# Side-chain replacements in a minibinder against the Methanosarcina iron dependent repressor

Target, the iron dependent repressor from Methanosarcina (possibly one domain of it): MINNKYQFFIFLYMNEQNYPEFTGLELSPRKVDYLKFIFEKRGTVKTTEISSCLQVDPSTTSKTLNELATAGYLNHVPYRGVDLTDMGKAYAEFLVRRHRILSLLFTHYGLSTEEACAEVSRFPGIR

Starting binder: SKRKRIIRIIKKIIQDLDEFLPELEELADKIDDSSKGGYPIRDFAEIIRELISYLKIFLEEKQ

Folding the sequences together gives this model.
Amino acid sequence: MINNKYQFFIFLYMNEQNYPEFTGLELSPRKVDYLKFIFEKRGTVKTTEISSCLQVDPSTTSKTLNELATAGYLNHVPYRGVDLTDMGKAYAEFLVRRHRILSLLFTHYGLSTEEACAEVSRFPGIR
Amino acid sequence: SKRKRIIRIIKKIIQDLDEFLPELEELADKIDDSSKGGYPIRDFAEIIRELISYLKIFLEEKQ
Repeated sequence: MINNKYQFFIFLYMNEQNYPEFTGLELSPRKVDYLKFIFEKRGTVKTTEISSCLQVDPSTTSKTLNELATAGYLNHVPYRGVDLTDMGKAYAEFLVRRHRILSLLFTHYGLSTEEACAEVSRFPGIR
Repeated sequence: SKRKRIIRIIKKIIQDLDEFLPELEELADKIDDSSKGGYPIRDFAEIIRELISYLKIFLEEKQ
């Protein structure tokens, strides 16, 4: 029988078991920003929109998107931009859930919701 | 300061997870060791171990 004080950790485990293949460290924070931006758009996203919204020059944007495509997270769609592969969607979903779960962990230990969100957003692999 | 408070909270989380892990591994030894359907409690212990590692990265980035 597990001590009652650990029930919150059991809750966290149950929320993470859907993505056993991911650690959250597979991509750099900058690459995570691209992936999550594209995920939130729910469709094909133009390279110029990514460059503009993330405030990154077009050549750097294109290079980062090519690296993500080579790694299997997104597809180039001629003349329309990029969209996520199944793996890219799954990883984005994992990161969103991990962000929420870590925020819940921090609030459980005494941070406000706003403090927890800020702290989780600052660190690699979570955003 | 807020930064010192946040560092203390992360350290407390790590400490609590480090205390939890041996209890979970002991339970795994009782239940998983003769398993015919896998090692679910051992898998949970591995997830806790990975979470500890991840939180330590957070702590290092505070420096």

All structures and binding effects described here, however plausible, were computed rather than measured.

## The second helix and its neighbouring loop

Step 1 replaced Y with H at position 54 and F with L at position 58, and was expected to give a stronger binder. In the second helix, Y54 had rested against target I126, whereas H54 met target F123 and P124. Position 58 kept target F123 and exchanged F106 for R122. The smaller side chains may have fitted this patch better, though neither was tested alone. Both entered the running best.

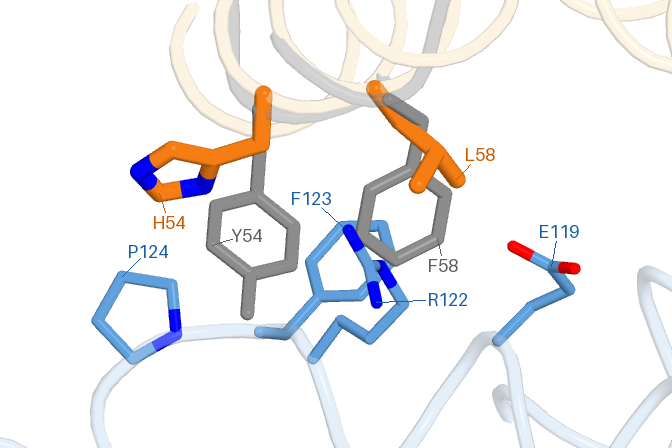
Y to H at 54 and F to L at 58 near target R122, F123 and P124, with the old binder overlaid on the new pose (old side chains gray, new ones orange, target residues blue). These views use one predicted model apiece and draw its polar contacts as dashes; the description keeps to bonds found in a majority of the models.

Step 2 combined E to V at position 23, P to F at 40 and F to L at 44, with little expected effect. Position 23 still only grazed target Y6, and position 44 stayed against target Y13. F40 in the loop reached target Y13 and M14, and binder D43 gained a hydrogen bond to that tyrosine. The added contacts brought no net benefit, and the running best stood.

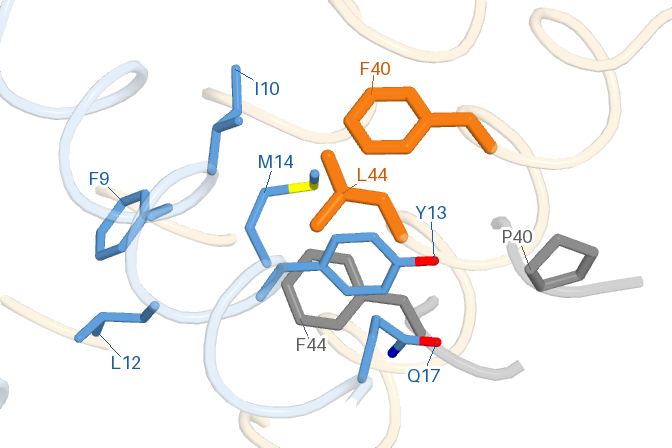
P to F at 40 and F to L at 44 near target Y13 and M14.

In step 3, H to M at position 54 left the expected binding about the same. Methionine kept target F123 but lost P124, suggesting that the histidine ring was not essential. H54 stayed.

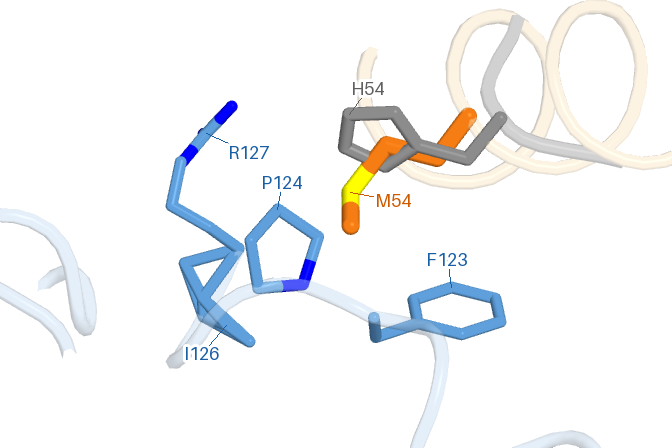
H to M at 54 beside target F123 and P124.

## The two helices and the target surface around F106

Step 4, I to F at position 10, was expected to help. I10 in the first helix had made no lasting target contact, while the longer phenylalanine reached target E119, plausibly covering the nonpolar part of its side chain. Although binder E19 lost its salt bridge to target K5, this design became the running best.

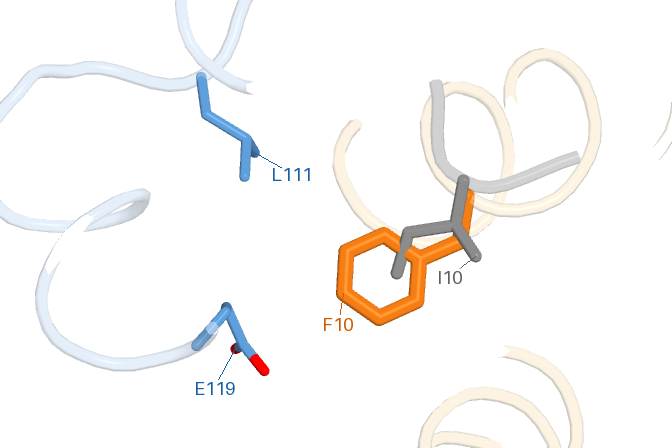
I to F at 10 near target L111 and E119.

Step 5 changed I to L at position 9 and K to F at position 12, and a much weaker binder was expected. Both original residues had touched target Y109. L9 kept only target G110 and L111, and F12 found no steady partner. Uncovering the tyrosine was a likely cause, and the pair was dropped.

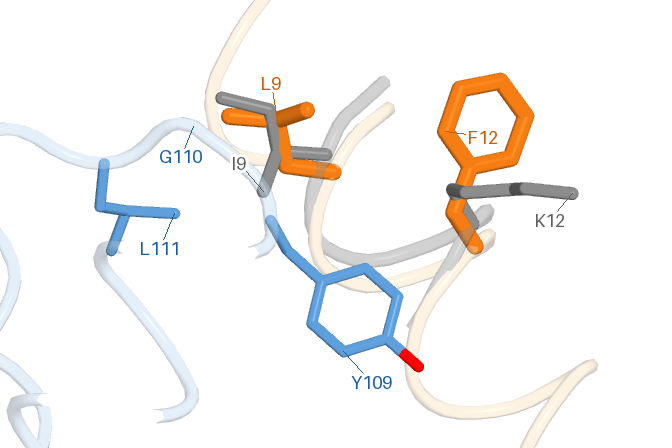
I to L at 9 and K to F at 12 near target Y109, G110 and L111.

Step 6 paired F to A at position 44 with H to M at 54, and was expected to hurt. F44 had spanned target F9, L12 and Y13, but alanine reached only Y13. M54 held the same partners as histidine and had been neutral in step 3, so the lost bulk at 44 was the likelier cause. Neither was kept.

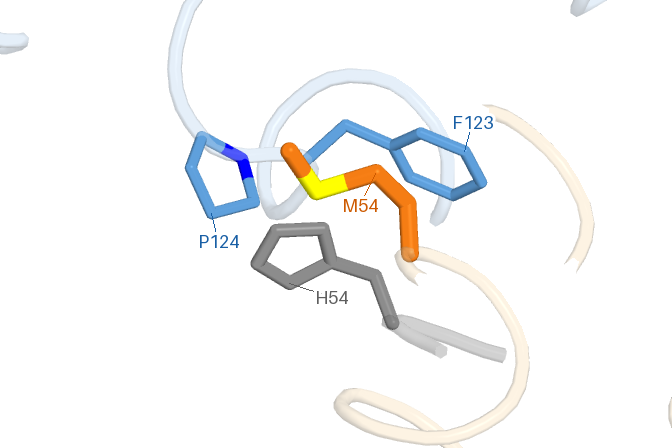
H to M at 54 against target F123 and P124.

In step 7, L to F at position 17 and L to Y at 58 were expected to weaken binding greatly, and were rejected. Position 17 moved from target F9 to L105 and Y109. Y58 lost target F123, and binder K62 lost its salt bridge to target E119. Either ring may have been too bulky for a site that leucine had fitted.

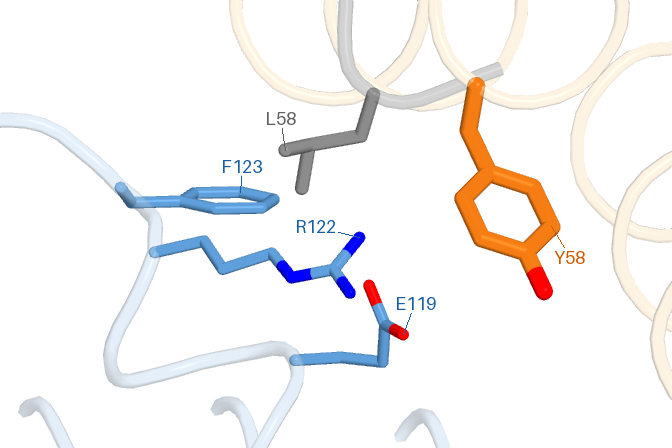
L to Y at 58 near target E119, R122 and F123.

Step 8 introduced F to H at position 10 and K to N at 62, and was expected to hurt badly. H10 touched target F106 and hydrogen-bonded to E119, while N62 traded the salt bridge with target E119 for a hydrogen bond to R122. These bonds apparently did not compensate for a more polar ring and a lost charge pair. F10 and K62 remained.

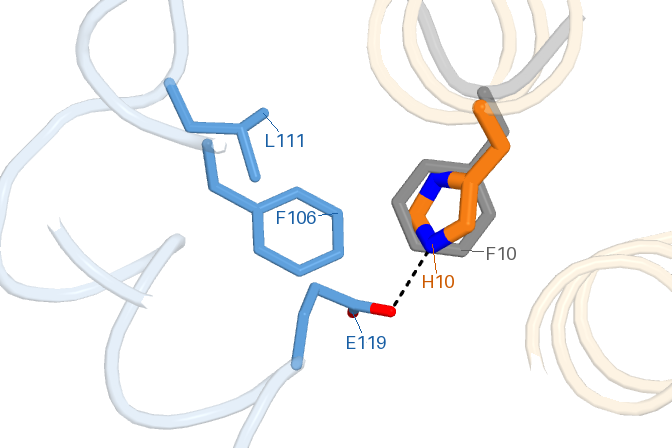
F to H at 10 among target F106, L111 and E119.

Step 9, P to V at position 40 with L to P at 58, gave what was expected to be a weaker binder. V40 settled against target Q17, but P58 left target R122 and F123, and the salt bridges of binder E61 and K62 disappeared. Proline, lacking a backbone NH, probably disturbed the end of the helix. The running best was unchanged.

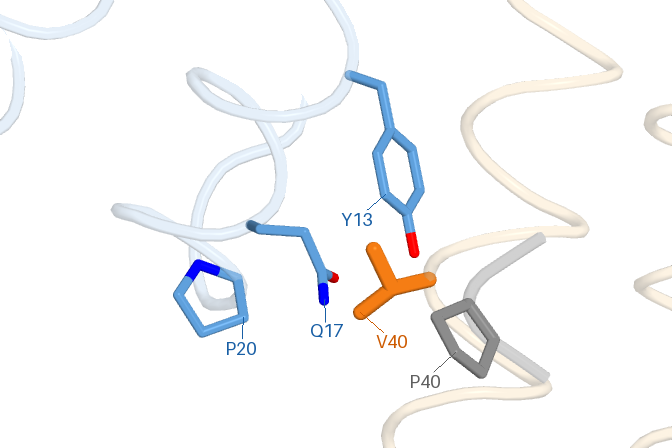
P to V at 40 near target Y13 and Q17.

## Charged positions and their hydrophobic neighbours

Step 10 replaced R with D at position 5, K with E at 12 and I with M at 47, and a far weaker binder was expected. R5 had formed a salt bridge with target E115 and a hydrogen bond to the target G110 backbone. Aspartate made neither and may have been repelled by the glutamate. E12 still touched target Y109 and M47 added target L12, so position 5 was the leading suspect. None was retained.

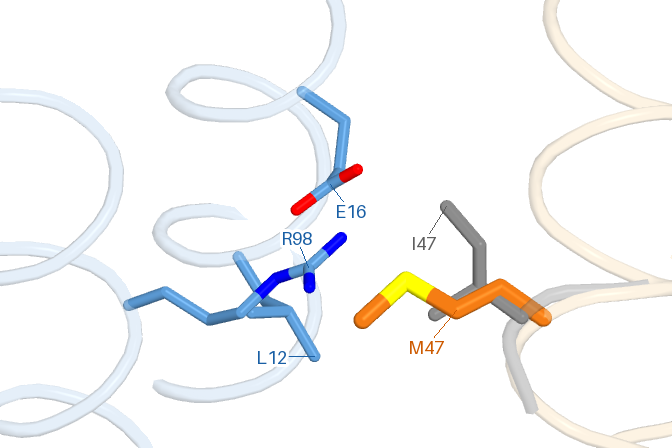
I to M at 47 near target L12 and E16.

In step 11, L to Q at position 58 and K to R at 62 were expected neither to help nor to hurt. Q58 only brushed target E119 and R122, and binder E61 lost its salt bridge to the latter. R62 preserved the bridge to target E119. Position 58 thus tolerated a polar residue in this pairing, but the running best stayed.

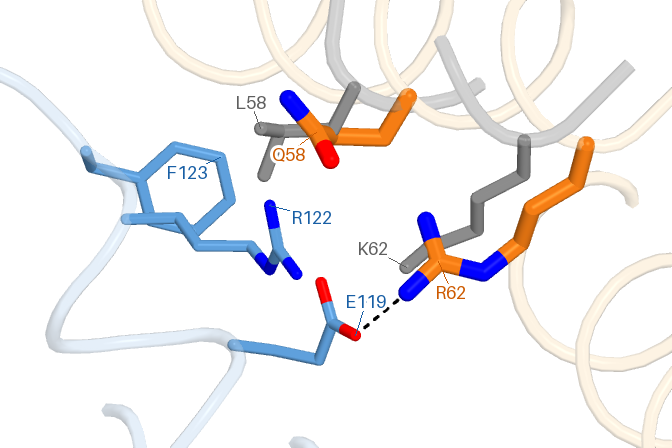
L to Q at 58 and K to R at 62 near target E119, R122 and F123.

Step 12 combined R to L at position 5 with F to Y at 20, was expected to hurt severely, and was discarded. Y20 kept target Y6 and F9, whereas L5 lost hold of target G110 and E115. With step 10, this suggested that arginine's own interactions mattered, although a cost from the new hydroxyl at 20 could not be excluded.

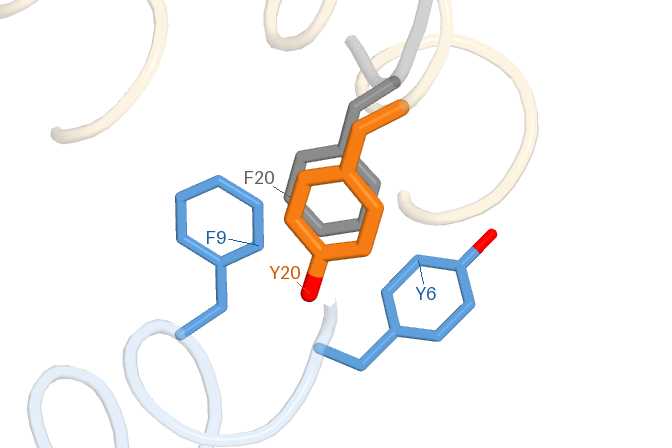
F to Y at 20 against target Y6 and F9.

Step 13 changed L to V at position 51 and H to L at 54, and weaker binding was expected. L51 had leaned on target F123, but the shorter valine hardly reached it or L102. L54 kept the histidine's partners, pointing to position 51, where valine also suits a helix less well. Both were set aside.

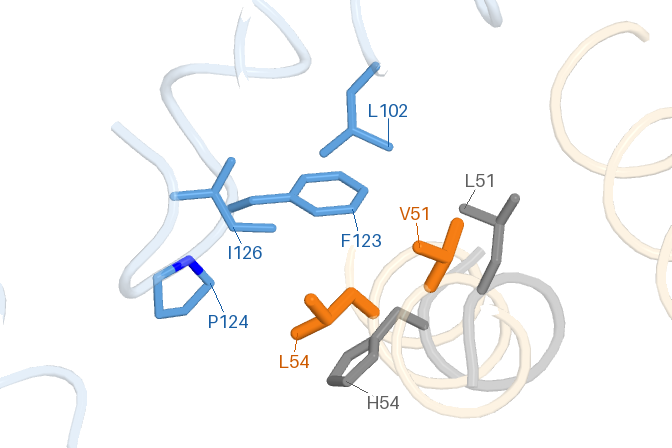
L to V at 51 and H to L at 54 near target L102, F123 and P124.

## Around target L12 and Y13, and the ends of the helices

Step 14, F to L at position 44, made little difference to the expected binding. Leucine kept target F9 and Y13 and gave up L12, which binder I47 picked up. A medium-sized hydrophobic residue therefore seemed sufficient here. The running best kept F44.

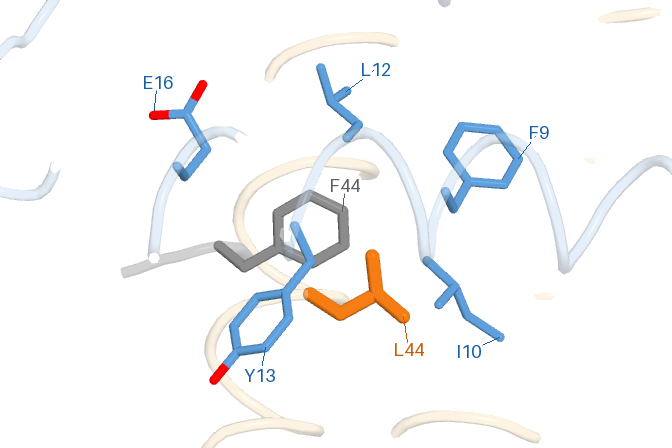
F to L at 44 near target F9, L12 and Y13.

In step 15, I to A at position 13 and P to Y at 40 were expected to hurt. Binder I13 had bridged target F106 and Y109, and alanine retained only Y109. Y40 formed a backbone hydrogen bond with target Y13, which presumably did not offset the thinner hydrophobic packing. Neither went forward.

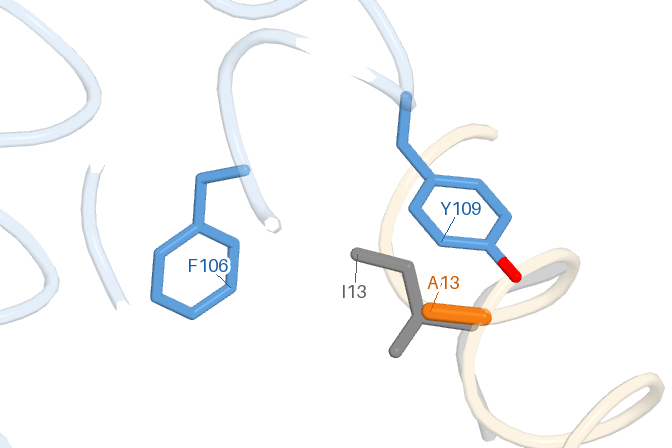
I to A at 13 near target F106 and Y109.

Step 16 combined F to L at position 44, I to F at 47 and E to F at 50, and a stronger binder was expected. L44 lay against target L12 and Y13. Position 47 moved from target E16 to L12, R98 and I126, and position 50, previously unengaged, reached target P124. Binder Y39 also gained a backbone hydrogen bond with target Y13. Since L44 alone had been neutral, the gain probably involved one or both new rings covering more of the target. All three joined the running best.

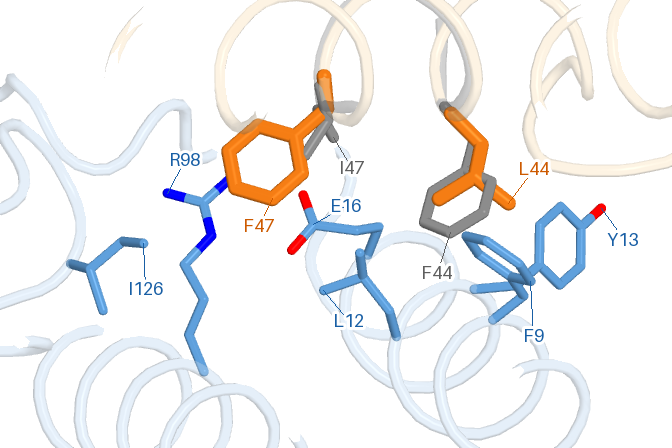
F to L at 44 and I to F at 47 near target L12, Y13, R98 and I126.

Step 17, E to I at position 61, was expected to weaken binding. The salt bridge to target R122 gave way to a glancing contact, and the pose shifted, with binder I9 leaving target Y109 and G110. The charge pair may have helped to position the whole binder, and E61 was kept.

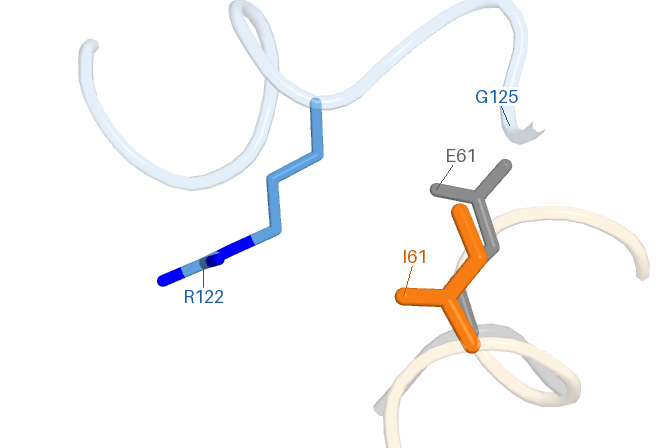
E to I at 61 near target R122, with the old binder overlaid on the new pose.

In step 18, Y to W at position 39 and I to A at 41 gave a design expected to be a weaker binder. Y39 in the loop had touched target Y13, E16 and Q17, and I41 had also met that tyrosine. Neither new residue held a contact and the pose shifted, suggesting that this region had helped anchor the binder. Both were rejected.

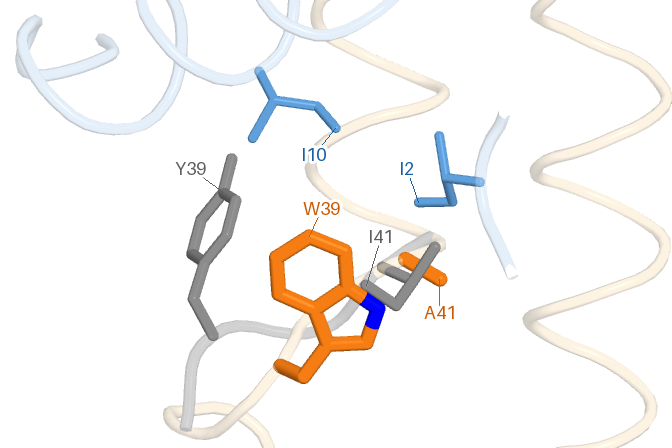
Y to W at 39 and I to A at 41 with target I2 and I10, the old binder overlaid on the new pose.

Step 19 replaced K with R at position 2, F with W at 10 and L with V at 51, and was expected to hurt greatly. R2 kept the salt bridge to target E115 but not the packing against it. W10 added target L111, while binder I6 lost that residue and binder I9 lost target Y109 and G110, perhaps through crowding. V51 exchanged target F8 and F123 for L102. The blame could not be divided, and none was adopted.

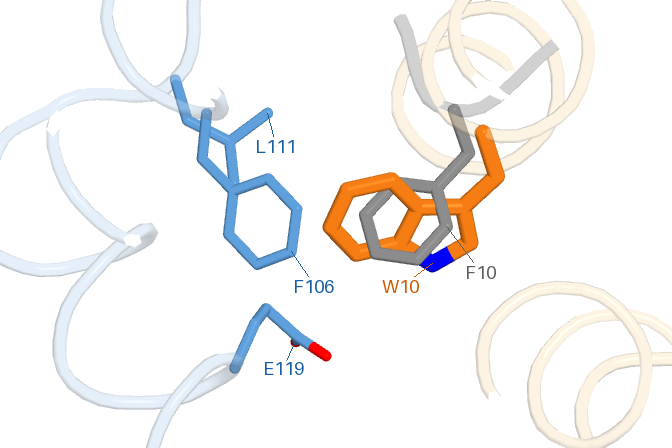
F to W at 10 among target F106, L111 and E119.

## The whole interface

The best design came from step 16 and carried H54, L58, F10, L44, F47 and F50. It had a confidently predicted interface and was expected to be a much stronger binder than the starting design.

Its sequence: SKRKRIIRIFKKIIQDLDEFLPELEELADKIDDSSKGGYPIRDLAEFIRFLISHLKILLEEKQ

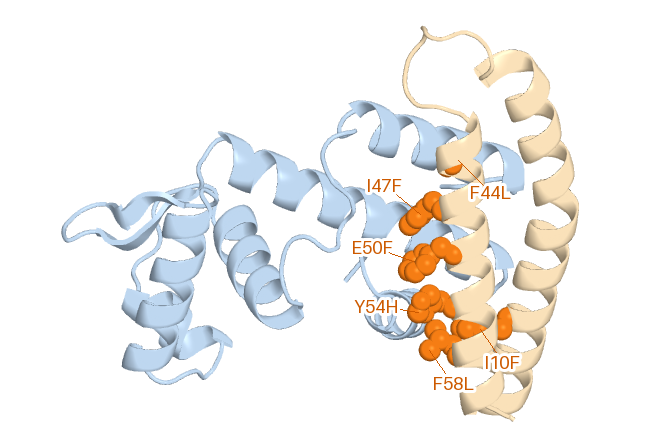
The final complex, with the target pale blue, the binder pale orange and side chains that differ from the start as orange spheres.

The predictions favored a hydrophobic face held by charge pairs at its margins, though most positions were judged only in combination. On the binder's first helix, they favored F10 against target F106 and E119, with I9, K12 and I13 around target Y109. On the second, they favored L or F at 44 by target L12 and Y13, the rings of F47 and F50 toward target I126 and P124, and L51 against target F8 and F123. Binder positions 54 and 58 were more tolerant, with H and L together preferred to the starting Y and F.

At the margins, the predictions favored binder R5 for target E115 and the G110 backbone, E61 for target R122, K or R at 62 for target E119, and Y39 with I41 at target Y13. They disfavored designs that removed those charge pairs by replacing the charged residue, shrank binder position 13, 41, 44 or 51, or put proline in the second helix. Bulk was no general remedy either, since designs with W10, F12, F17, W39 or Y58 were all expected to bind more weakly.